A binder for this site on the KTSC domain-containing protein from Hyphomicrobiales must deal with several kinds of chemistry at once. The site combines a helical face bearing leucines and small residues, a strand whose backbone can form hydrogen bonds, and loops rich in charged side chains. Any polar group that gives up its water here needs a suitable partner in return. All structures and binding effects described here are predictions, and none has been measured.

The target sequence is: MAVFKTKRLKGVDYHLDHLDPFQFALAVDQASYTVEVHFSCHCFTEEIAAHHTPDLYYSHAGERRAFNMDRYDQSKLLPGLIASLGNRSVYYTRQVNYFFLRDMPNLVGPYVVFFDPAKAKKTGVDVLLNVQSAYCKPGMTDRAAPVRFTTLVEATAKANPVNRGPIQQIKRK

The starting design, a 70-residue minibinder, is: MISTIDVKLYRLDDDSSLIGTLRIRLLSKSNKLSHRTVNFVKGNIIGVLSGLGTKEDFEKVKEEVKKKLE

Folding the sequences together gives this model.
Amino acid sequence: MAVFKTKRLKGVDYHLDHLDPFQFALAVDQASYTVEVHFSCHCFTEEIAAHHTPDLYYSHAGERRAFNMDRYDQSKLLPGLIASLGNRSVYYTRQVNYFFLRDMPNLVGPYVVFFDPAKAKKTGVDVLLNVQSAYCKPGMTDRAAPVRFTTLVEATAKANPVNRGPIQQIKRK
Amino acid sequence: MISTIDVKLYRLDDDSSLIGTLRIRLLSKSNKLSHRTVNFVKGNIIGVLSGLGTKEDFEKVKEEVKKKLE
Repeated sequence: MAVFKTKRLKGVDYHLDHLDPFQFALAVDQASYTVEVHFSCHCFTEEIAAHHTPDLYYSHAGERRAFNMDRYDQSKLLPGLIASLGNRSVYYTRQVNYFFLRDMPNLVGPYVVFFDPAKAKKTGVDVLLNVQSAYCKPGMTDRAAPVRFTTLVEATAKANPVNRGPIQQIKRK
Repeated sequence: MISTIDVKLYRLDDDSSLIGTLRIRLLSKSNKLSHRTVNFVKGNIIGVLSGLGTKEDFEKVKEEVKKKLE
């Protein structure tokens, strides 16, 4: 059963099962960690505003938001971006969460993905990676404190702290 | 009906370069087509299939594309 119900818009169904939970293996030196990824509906919806017509409304997990076609289109690449992070840098926010970003063809500004890792309590999974939102954000900062994704996953799996490094220029890969 | 599936291939280099596009049309057994997306990762390439089709149509196209990347 799909996590996100299909969105029907103007007589056409839009499936969202590309955003169902999935797992991938991440190699870190001699170890391998199983990461399970979950997505928020914020990855394809936005906050309701006065200009939204009711046919755009989308309810999930106690939230009512507006289906956003641009976010939906951008989300098509999102699972692949996460599964292929490898040892690339991700960045701390001011809070407890992280982000990474990509320059994408035909976007004005970077595609920014906000996520939160947690040690998994589920057998056979080491890290639960909760993708909180993903969207094009033209005003995104170009300086933040980095950490390698491999370092973050390994520390999270071991319940070890991850030390914050100095703020640096974000690498736009 | 005719399924129309766009295939986009991205290389996982510094800028996630779009390195290929392809539009595939095929006869579908179904009279009801929906917007779908299917991802795959093979080596340093992300494949994104999207368009109008059934789940079976997408899986068939995915396997054909993956074969051509070998």

In the starting model, the binder's Tyr10, Ile46 and Val48 gather around the target's Leu77. His35, in the binder's third strand, pairs backbone to backbone with the target's Asp13 and His15, while the loop carrying binder residues 12 to 16 faces the target's Ser84, Arg88 and Arg102. Each step mutates the working design, the best so far, and is judged against it.

The first step combines Leu12Tyr and Asn39Tyr, and predicted binding is greatly reduced. The binder's Leu12 had rested against the target's Ser84, while Asn39, in the third strand, had hydrogen bonded to the backbone of the target's Lys76 and lain against Pro79. The variant has no reliable bound arrangement. Two aromatic rings may be too much to fit against the helical face, though neither can be blamed individually.

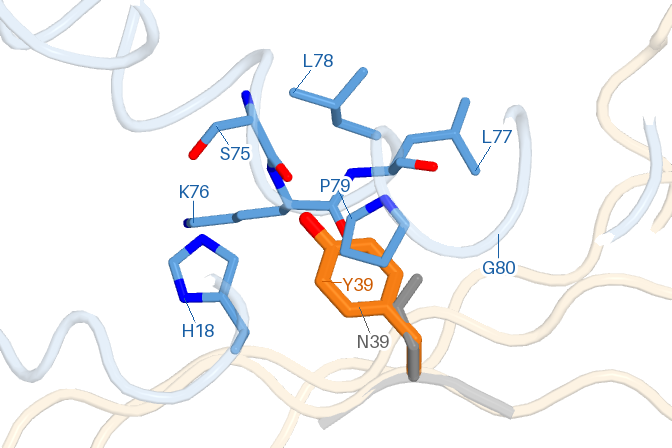
Asn39Tyr near the target's Lys76, Pro79 and Gly80, with the variant laid onto the earlier pose; in close-ups the old side chain is gray, the new one orange and target residues blue. The close-ups each come from a single predicted structure, whose polar contacts are dashed; the text follows the consensus of the predictions, so the two can differ.

Next comes Thr21Ile, whose predicted effect is positive. This position, in the binder's second strand, makes no lasting contact with the target as either residue, so the interface offers no explanation. Isoleucine keeps the branched shape that suits a strand and may help the binder's own packing. The mutation enters the working design.

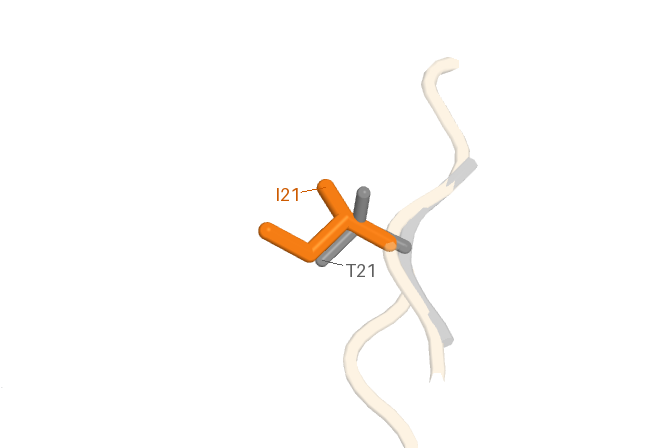
Thr21Ile, with no target residue near enough to be drawn.

With Ser34Lys and Asn39Leu, the predicted effect is strongly negative. The binder's loop residue Ser34 had lain against the target's Asp13, so a lysine might seem a good match, but the model finds no dependable placement for the variant. Leucine cannot make the side-chain hydrogen bonds open to Asn39. Both replacements of that asparagine accompany large predicted losses, although each comes with a second mutation.

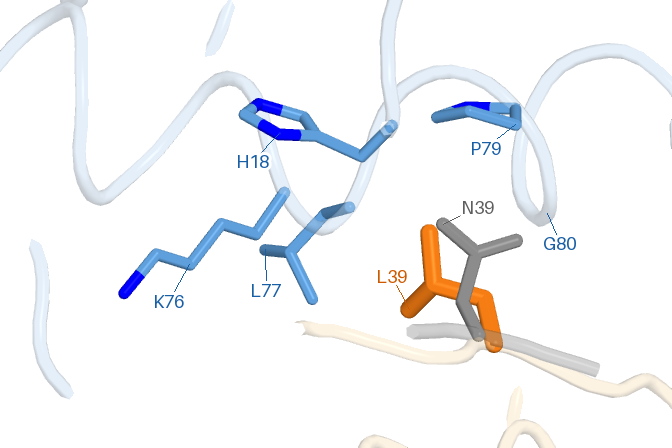
Asn39Leu beside the target's Lys76, Pro79 and Gly80.

Asp14Glu leaves predicted binding essentially unchanged. The binder's loop aspartate only grazes the target's Arg88, Arg102 and Asp103, and the glutamate is just as loosely associated with Arg88 and Lys173. Extending the same charge by one carbon yields no firm new interaction, and Asp14 stays.

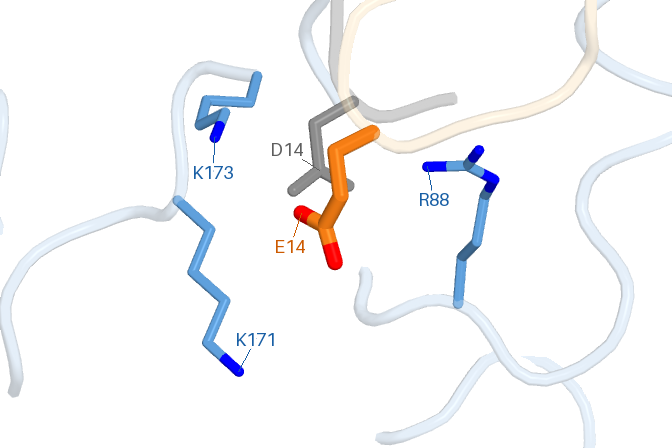
Asp14Glu with the target's Arg88, Lys171 and Lys173.

When His35Asn, Val41Ala and Leu52Glu are made together, predicted binding is sharply reduced. Besides pairing with the target's strand, the binder's His35 had packed against Val12 and Tyr14. Val41, further along the same binder strand, had covered the target's Gly80, and Leu52, in the fourth strand, had just reached Val12. No credible complex emerges. Shrinking two packing side chains is a plausible cause, but the three effects cannot be separated.

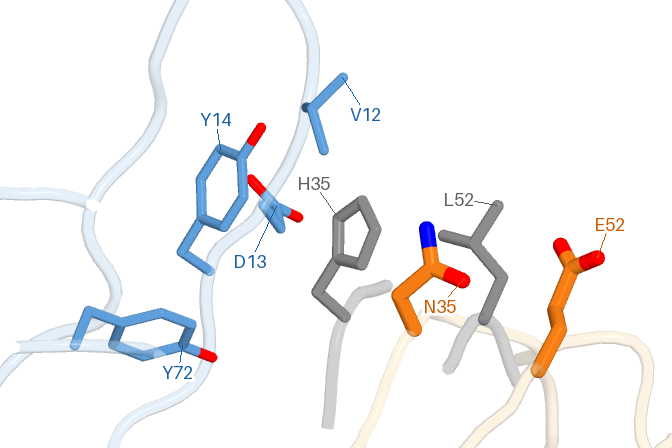
His35Asn and Leu52Glu near the target's Val12, Asp13, Tyr14 and Tyr72.

The predicted effect of Leu18Lys is neutral. The binder's loop leucine skims the target's Pro105, and the lysine finds no regular partner. That marginal contact seems to be worth little, and the working design remains as it is.

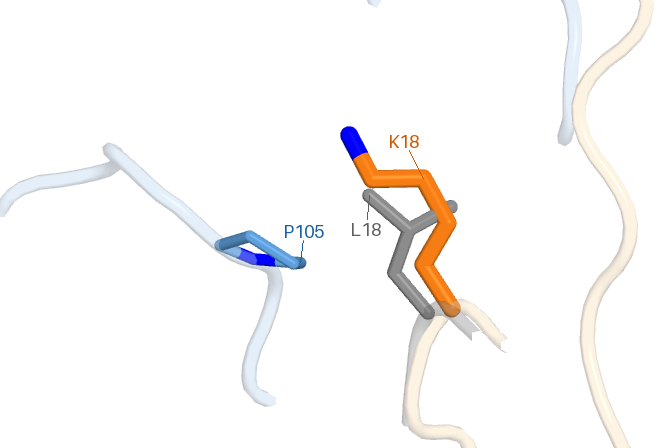
Leu18Lys and the target's Pro105.

After Asp13Val, predicted binding is again about the same. The binder's Asp13 lies at the fringe of the target's Arg88 and Arg102, and valine keeps only a faint touch on Arg88. An acid near two arginines can look important, yet this one apparently contributes little through its charge. The valine is not adopted.

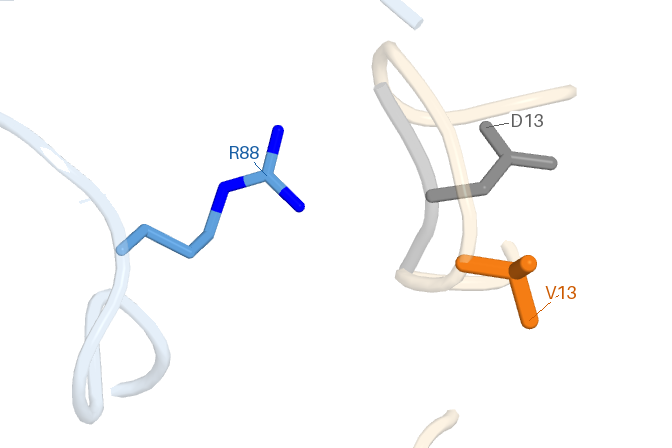
Asp13Val next to the target's Arg88.

Ser16Gln produces no appreciable change in predicted binding. In the same binder loop, serine only brushes the target's Leu81, Arg102 and Pro105, whereas glutamine packs against Leu81 and hydrogen bonds to Arg102. However, the binder's Ile46 loses its contact with the target's Leu77. The local gain may be offset by that loss, and serine is retained.

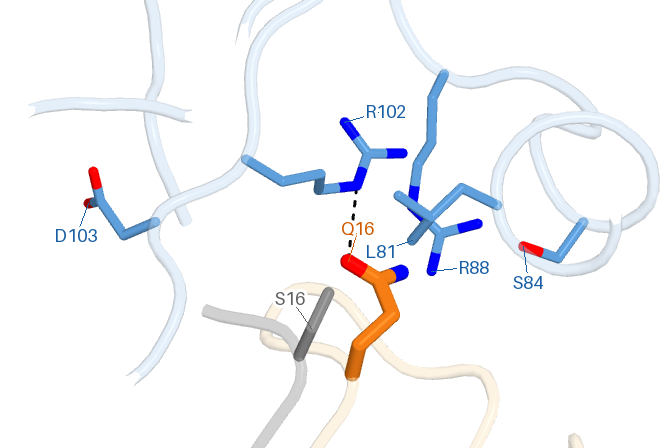
Ser16Gln among the target's Leu81, Ser84, Arg88, Arg102 and Asp103.

The following step joins Tyr10Phe, Val48Ile and Leu52Glu, with a large negative predicted effect. Tyr10, in the binder's first strand, and Val48, in its fourth, both bear on the target's Leu77, and Val48 also meets Lys76. The variant cannot be placed with confidence. Removing a hydroxyl and adding a carbon are modest changes, but they may matter in a closely fitted patch. The charge at the peripheral position 52 is again not tested alone.

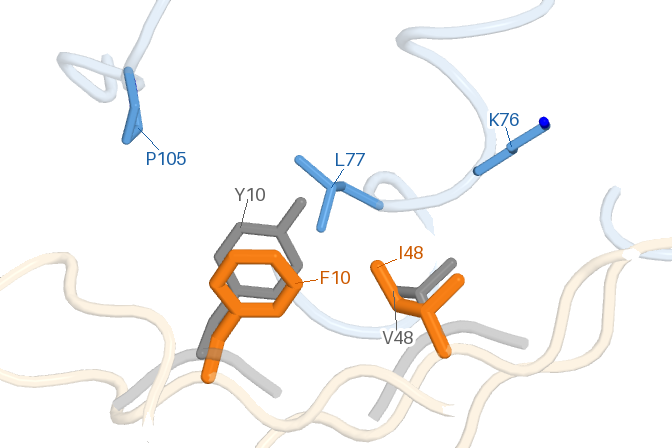
Val48Ile and Tyr10Phe around the target's Lys76, Leu77 and Pro105.

For Asp13Trp, Ser16Trp and Val41Ile together, predicted binding is reduced. The binder's Trp13 hardly reaches the target's Arg88, while Trp16 packs against Leu77, Leu81 and Arg102. Ile41 gives up the valine's contact with the target's Gly80 for a glancing one with Ala83. The added bulk makes new contacts but possibly disturbs the existing fit, and all three mutations are left behind.

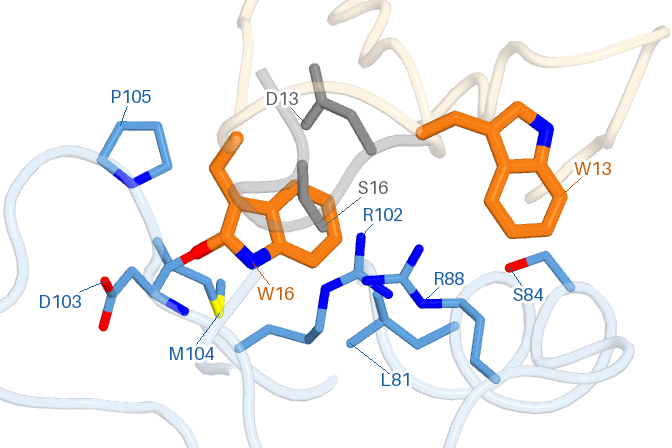
Ser16Trp and Asp13Trp with the target's Leu81, Arg88, Arg102 and neighbouring residues.

Leu12Asn is then paired with Asp15Glu, and predicted binding is improved. Where leucine simply packed against the target's Ser84, the binder's Asn12 hydrogen bonds to both its side chain and its backbone, while preserving a backbone hydrogen bond to Arg88. The binder's Asp15 had sat close to the like charge of the target's Asp103. Glu15 avoids that close approach and lightly touches residues 103 to 105, Arg172 and Lys173 of the target.

Elsewhere, the binder's Arg36 gains a salt bridge with the target's Asp17, and Ile46 now reaches Ser84. Better polar pairing and relief of repulsion could both contribute, and the two mutations are carried forward together.

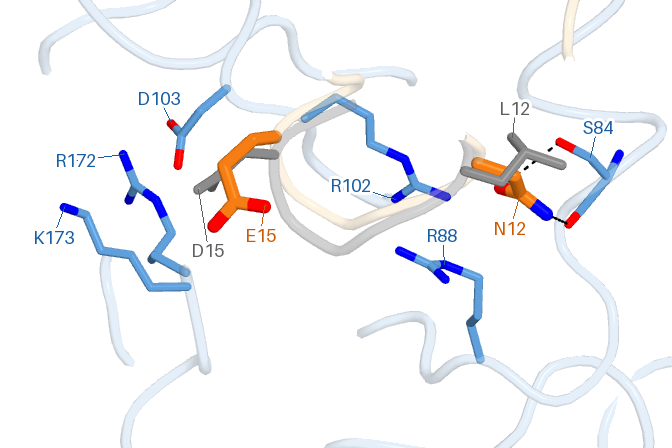
Leu12Asn and Asp15Glu facing the target's Ser84, Arg88, Arg102, Asp103, Arg172 and Lys173.

Combining Leu18Ile, Arg36Lys and Lys55Arg has a strongly negative predicted effect. The binder's Leu18 had no persistent contact, and Lys55, in its helix, only grazed the target's Asp17. Arg36, in the third strand, had done much more, packing against and hydrogen bonding to the target's His15 while forming its salt bridge with Asp17. No trustworthy pose remains. Lysine keeps the charge but lacks arginine's flat, multiply donating guanidinium group, which makes position 36 the likeliest cause, although it is not isolated.

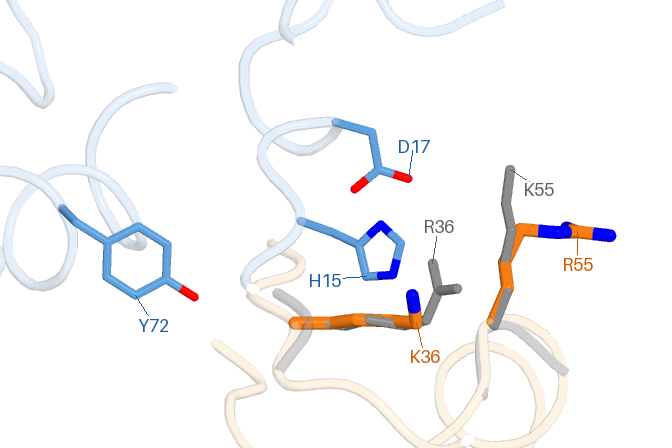
Arg36Lys and Lys55Arg near the target's His15, Asp17 and Tyr72, with the variant laid onto the earlier pose.

With Leu33Ile, His35Glu and Leu52Glu, the predicted effect is positive. The binder's loop residue Leu33 had no stable contact, but Ile33 packs against the target's Val12 and forms a backbone hydrogen bond with Asp13, extending the strand pairing. Glu35 preserves the backbone bonds to the target's Asp13 and His15 and the packing on Tyr14. It also packs against and hydrogen bonds to Tyr72 and forms a salt bridge with Lys76, which may outweigh the nearby negative charge of the target's Asp73.

Position 52 stays clear of the target before and after, and its glutamate is evidently tolerated in this combination. The binder also gains contacts from its Asp13 backbone to the target's Arg102, from Ser16 to Met104 and from Val41 to Ser84. All three mutations join the working design, with the credit undivided.

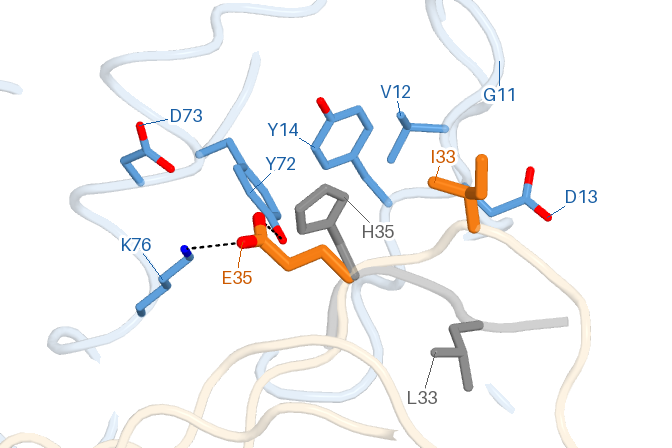
His35Glu and Leu33Ile beside the target's Val12, Asp13, Tyr14, Tyr72, Asp73 and Lys76.

Under Asp6Glu, Arg23Gln and Gly53Ala, predicted binding is reduced. These positions lie in the binder's first strand, its second strand and a loop, and none engages the target in either form. Even so, the binder's Asn12 loses its hydrogen bonds to the target's Arg88, and the Asp13 backbone loses its bond to Arg102. A shift passed through the binder's fold could be responsible. The mutations are discarded.

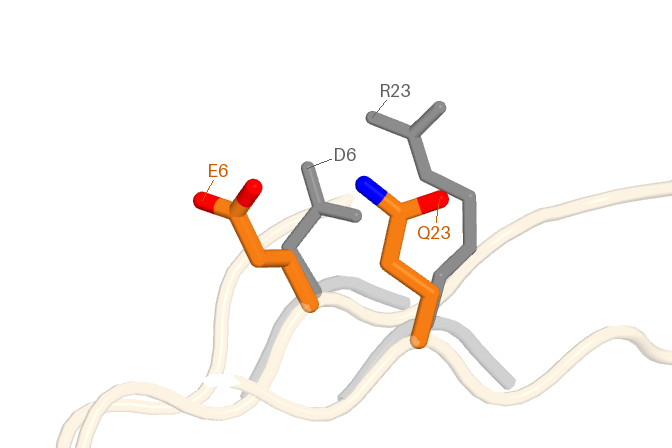
Asp6Glu and Arg23Gln, with no target residue close enough to show.

The predicted effect of Ser17Arg, Leu18Thr and Leu22Asn is also negative. Binder positions 17, in the loop, and 22, in the second strand, remain out of contact, and Thr18 skims the target's Pro105 as leucine did. Asn12 gains packing against the target's Ser84, but Tyr10 leaves Pro105, and the backbones of the binder's Asp13 and Asp14 lose their bonds to Arg102 and Asp103. The loop appears to have been reseated, and the working design stands.

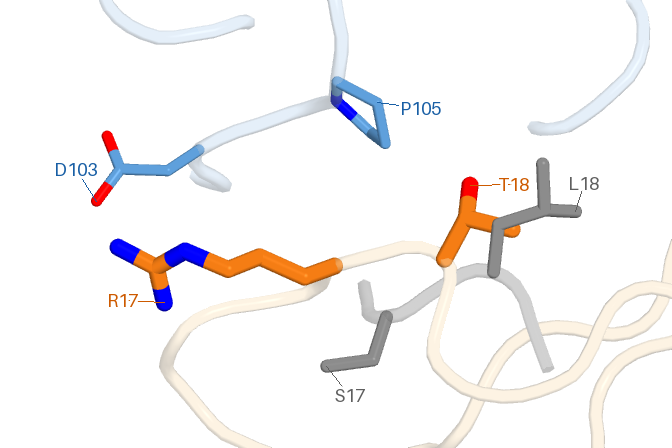
Leu18Thr and Ser17Arg with the target's Asp103 and Pro105.

Ser17Arg is next made alone, and predicted binding is greatly reduced. The arginine makes no steady contact, yet the binder's Asn12 and Asp13 both lose hydrogen bonds to the target's Arg102, and Ser16 leaves Met104. A bond regained between the binder's Asn39 and the target's Lys76 backbone does not compensate. Serine may help set the loop's shape, though the contacts do not explain why the preceding combination suffers less.

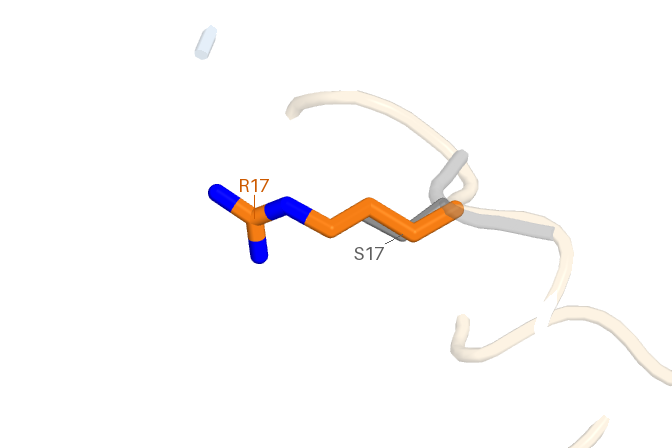
Ser17Arg, with no target residue within drawing range.

For Ser16Trp on its own, the predicted effect is large and negative. In the working design, the binder's Ser16 hydrogen bonds to the backbone of the target's Asp103 and packs against Met104. Tryptophan lies on Leu77, Gly80 and Leu81 instead. The binder's Tyr10 loses the target's Leu77, and Asn12 loses bonds to the Ser84 backbone and Arg102. The ring probably competes for a surface that is already well covered, which would also fit the earlier loss with Trp16 and the tolerance of the slimmer glutamine.

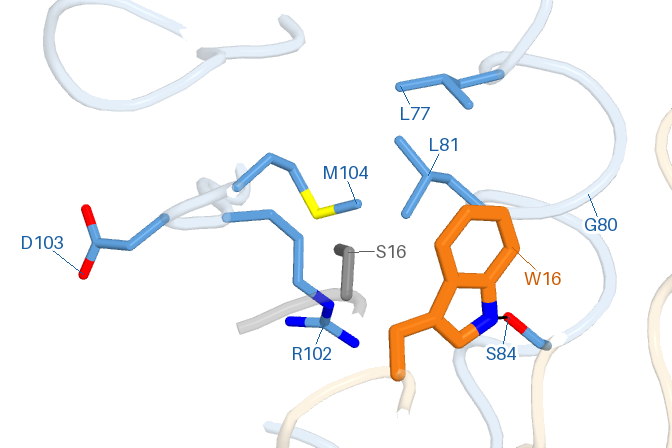
Ser16Trp among the target's Leu77, Gly80, Leu81, Arg102, Asp103 and Met104.

Pairing Ser17Arg with Arg23Gln leaves predicted binding severely reduced. Neither position contacts the target. The binder's Asn39 gains bonds to the backbones of the target's Lys76 and Gly80, but Asn12 and Asp13 again release Arg102, and Ser16 loses its bond to Asp103. Removing a positive charge from the second strand does not rescue the loop arginine, and neither mutation is kept.

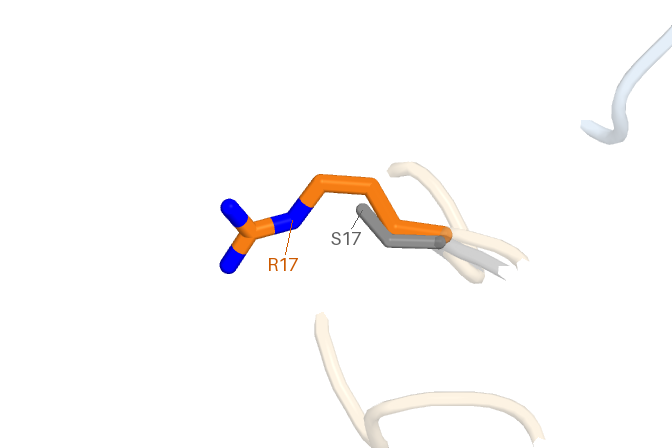
Ser17Arg in the double mutant, with no target residue near enough to appear.

The best design overall carries Leu12Asn, Asp15Glu, Thr21Ile, Leu33Ile, His35Glu and Leu52Glu. Its predicted binding is greatly improved over the start, and its interface is modelled with confidence.

Its sequence is: MISTIDVKLYRNDDESSLIGILRIRLLSKSNKISERTVNFVKGNIIGVLSGEGTKEDFEKVKEEVKKKLE

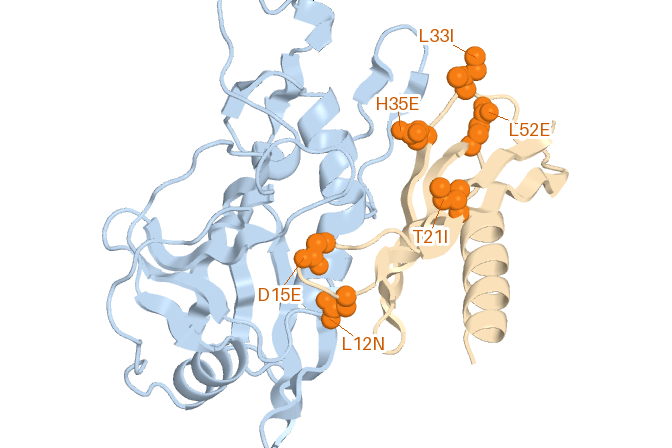
The final complex, with the target pale blue, the binder pale orange and side chains that differ from the start shown as orange spheres.

The predictions favor a binder that meets each part of this target on its own terms. Over the helical face from Lys76 to Ser84, they favor the close packing of the binder's Tyr10, Val41, Ile46 and Val48, with Asn39 retained beside the target's Pro79. Along the target's strand, they favor backbone pairing through binder positions 33 and 35, with a branched hydrophobic residue at 33, an acid at 35 reaching the target's Tyr72 and Lys76, and arginine at 36 serving His15 and Asp17.

Opposite the target's Ser84, Arg88, Arg102 and Asp103, the preference is for a polar binder loop, with asparagine at 12, aspartate at 14 to pair with Arg88, glutamate at 15 and serines at 16 and 17. The clearest things to avoid are tryptophan at 16 and arginine at 17, each predicted to be costly on its own. Evidence from combined mutations also counsels caution with conservative swaps at the main contacts, and with distant changes that may unsettle this loop.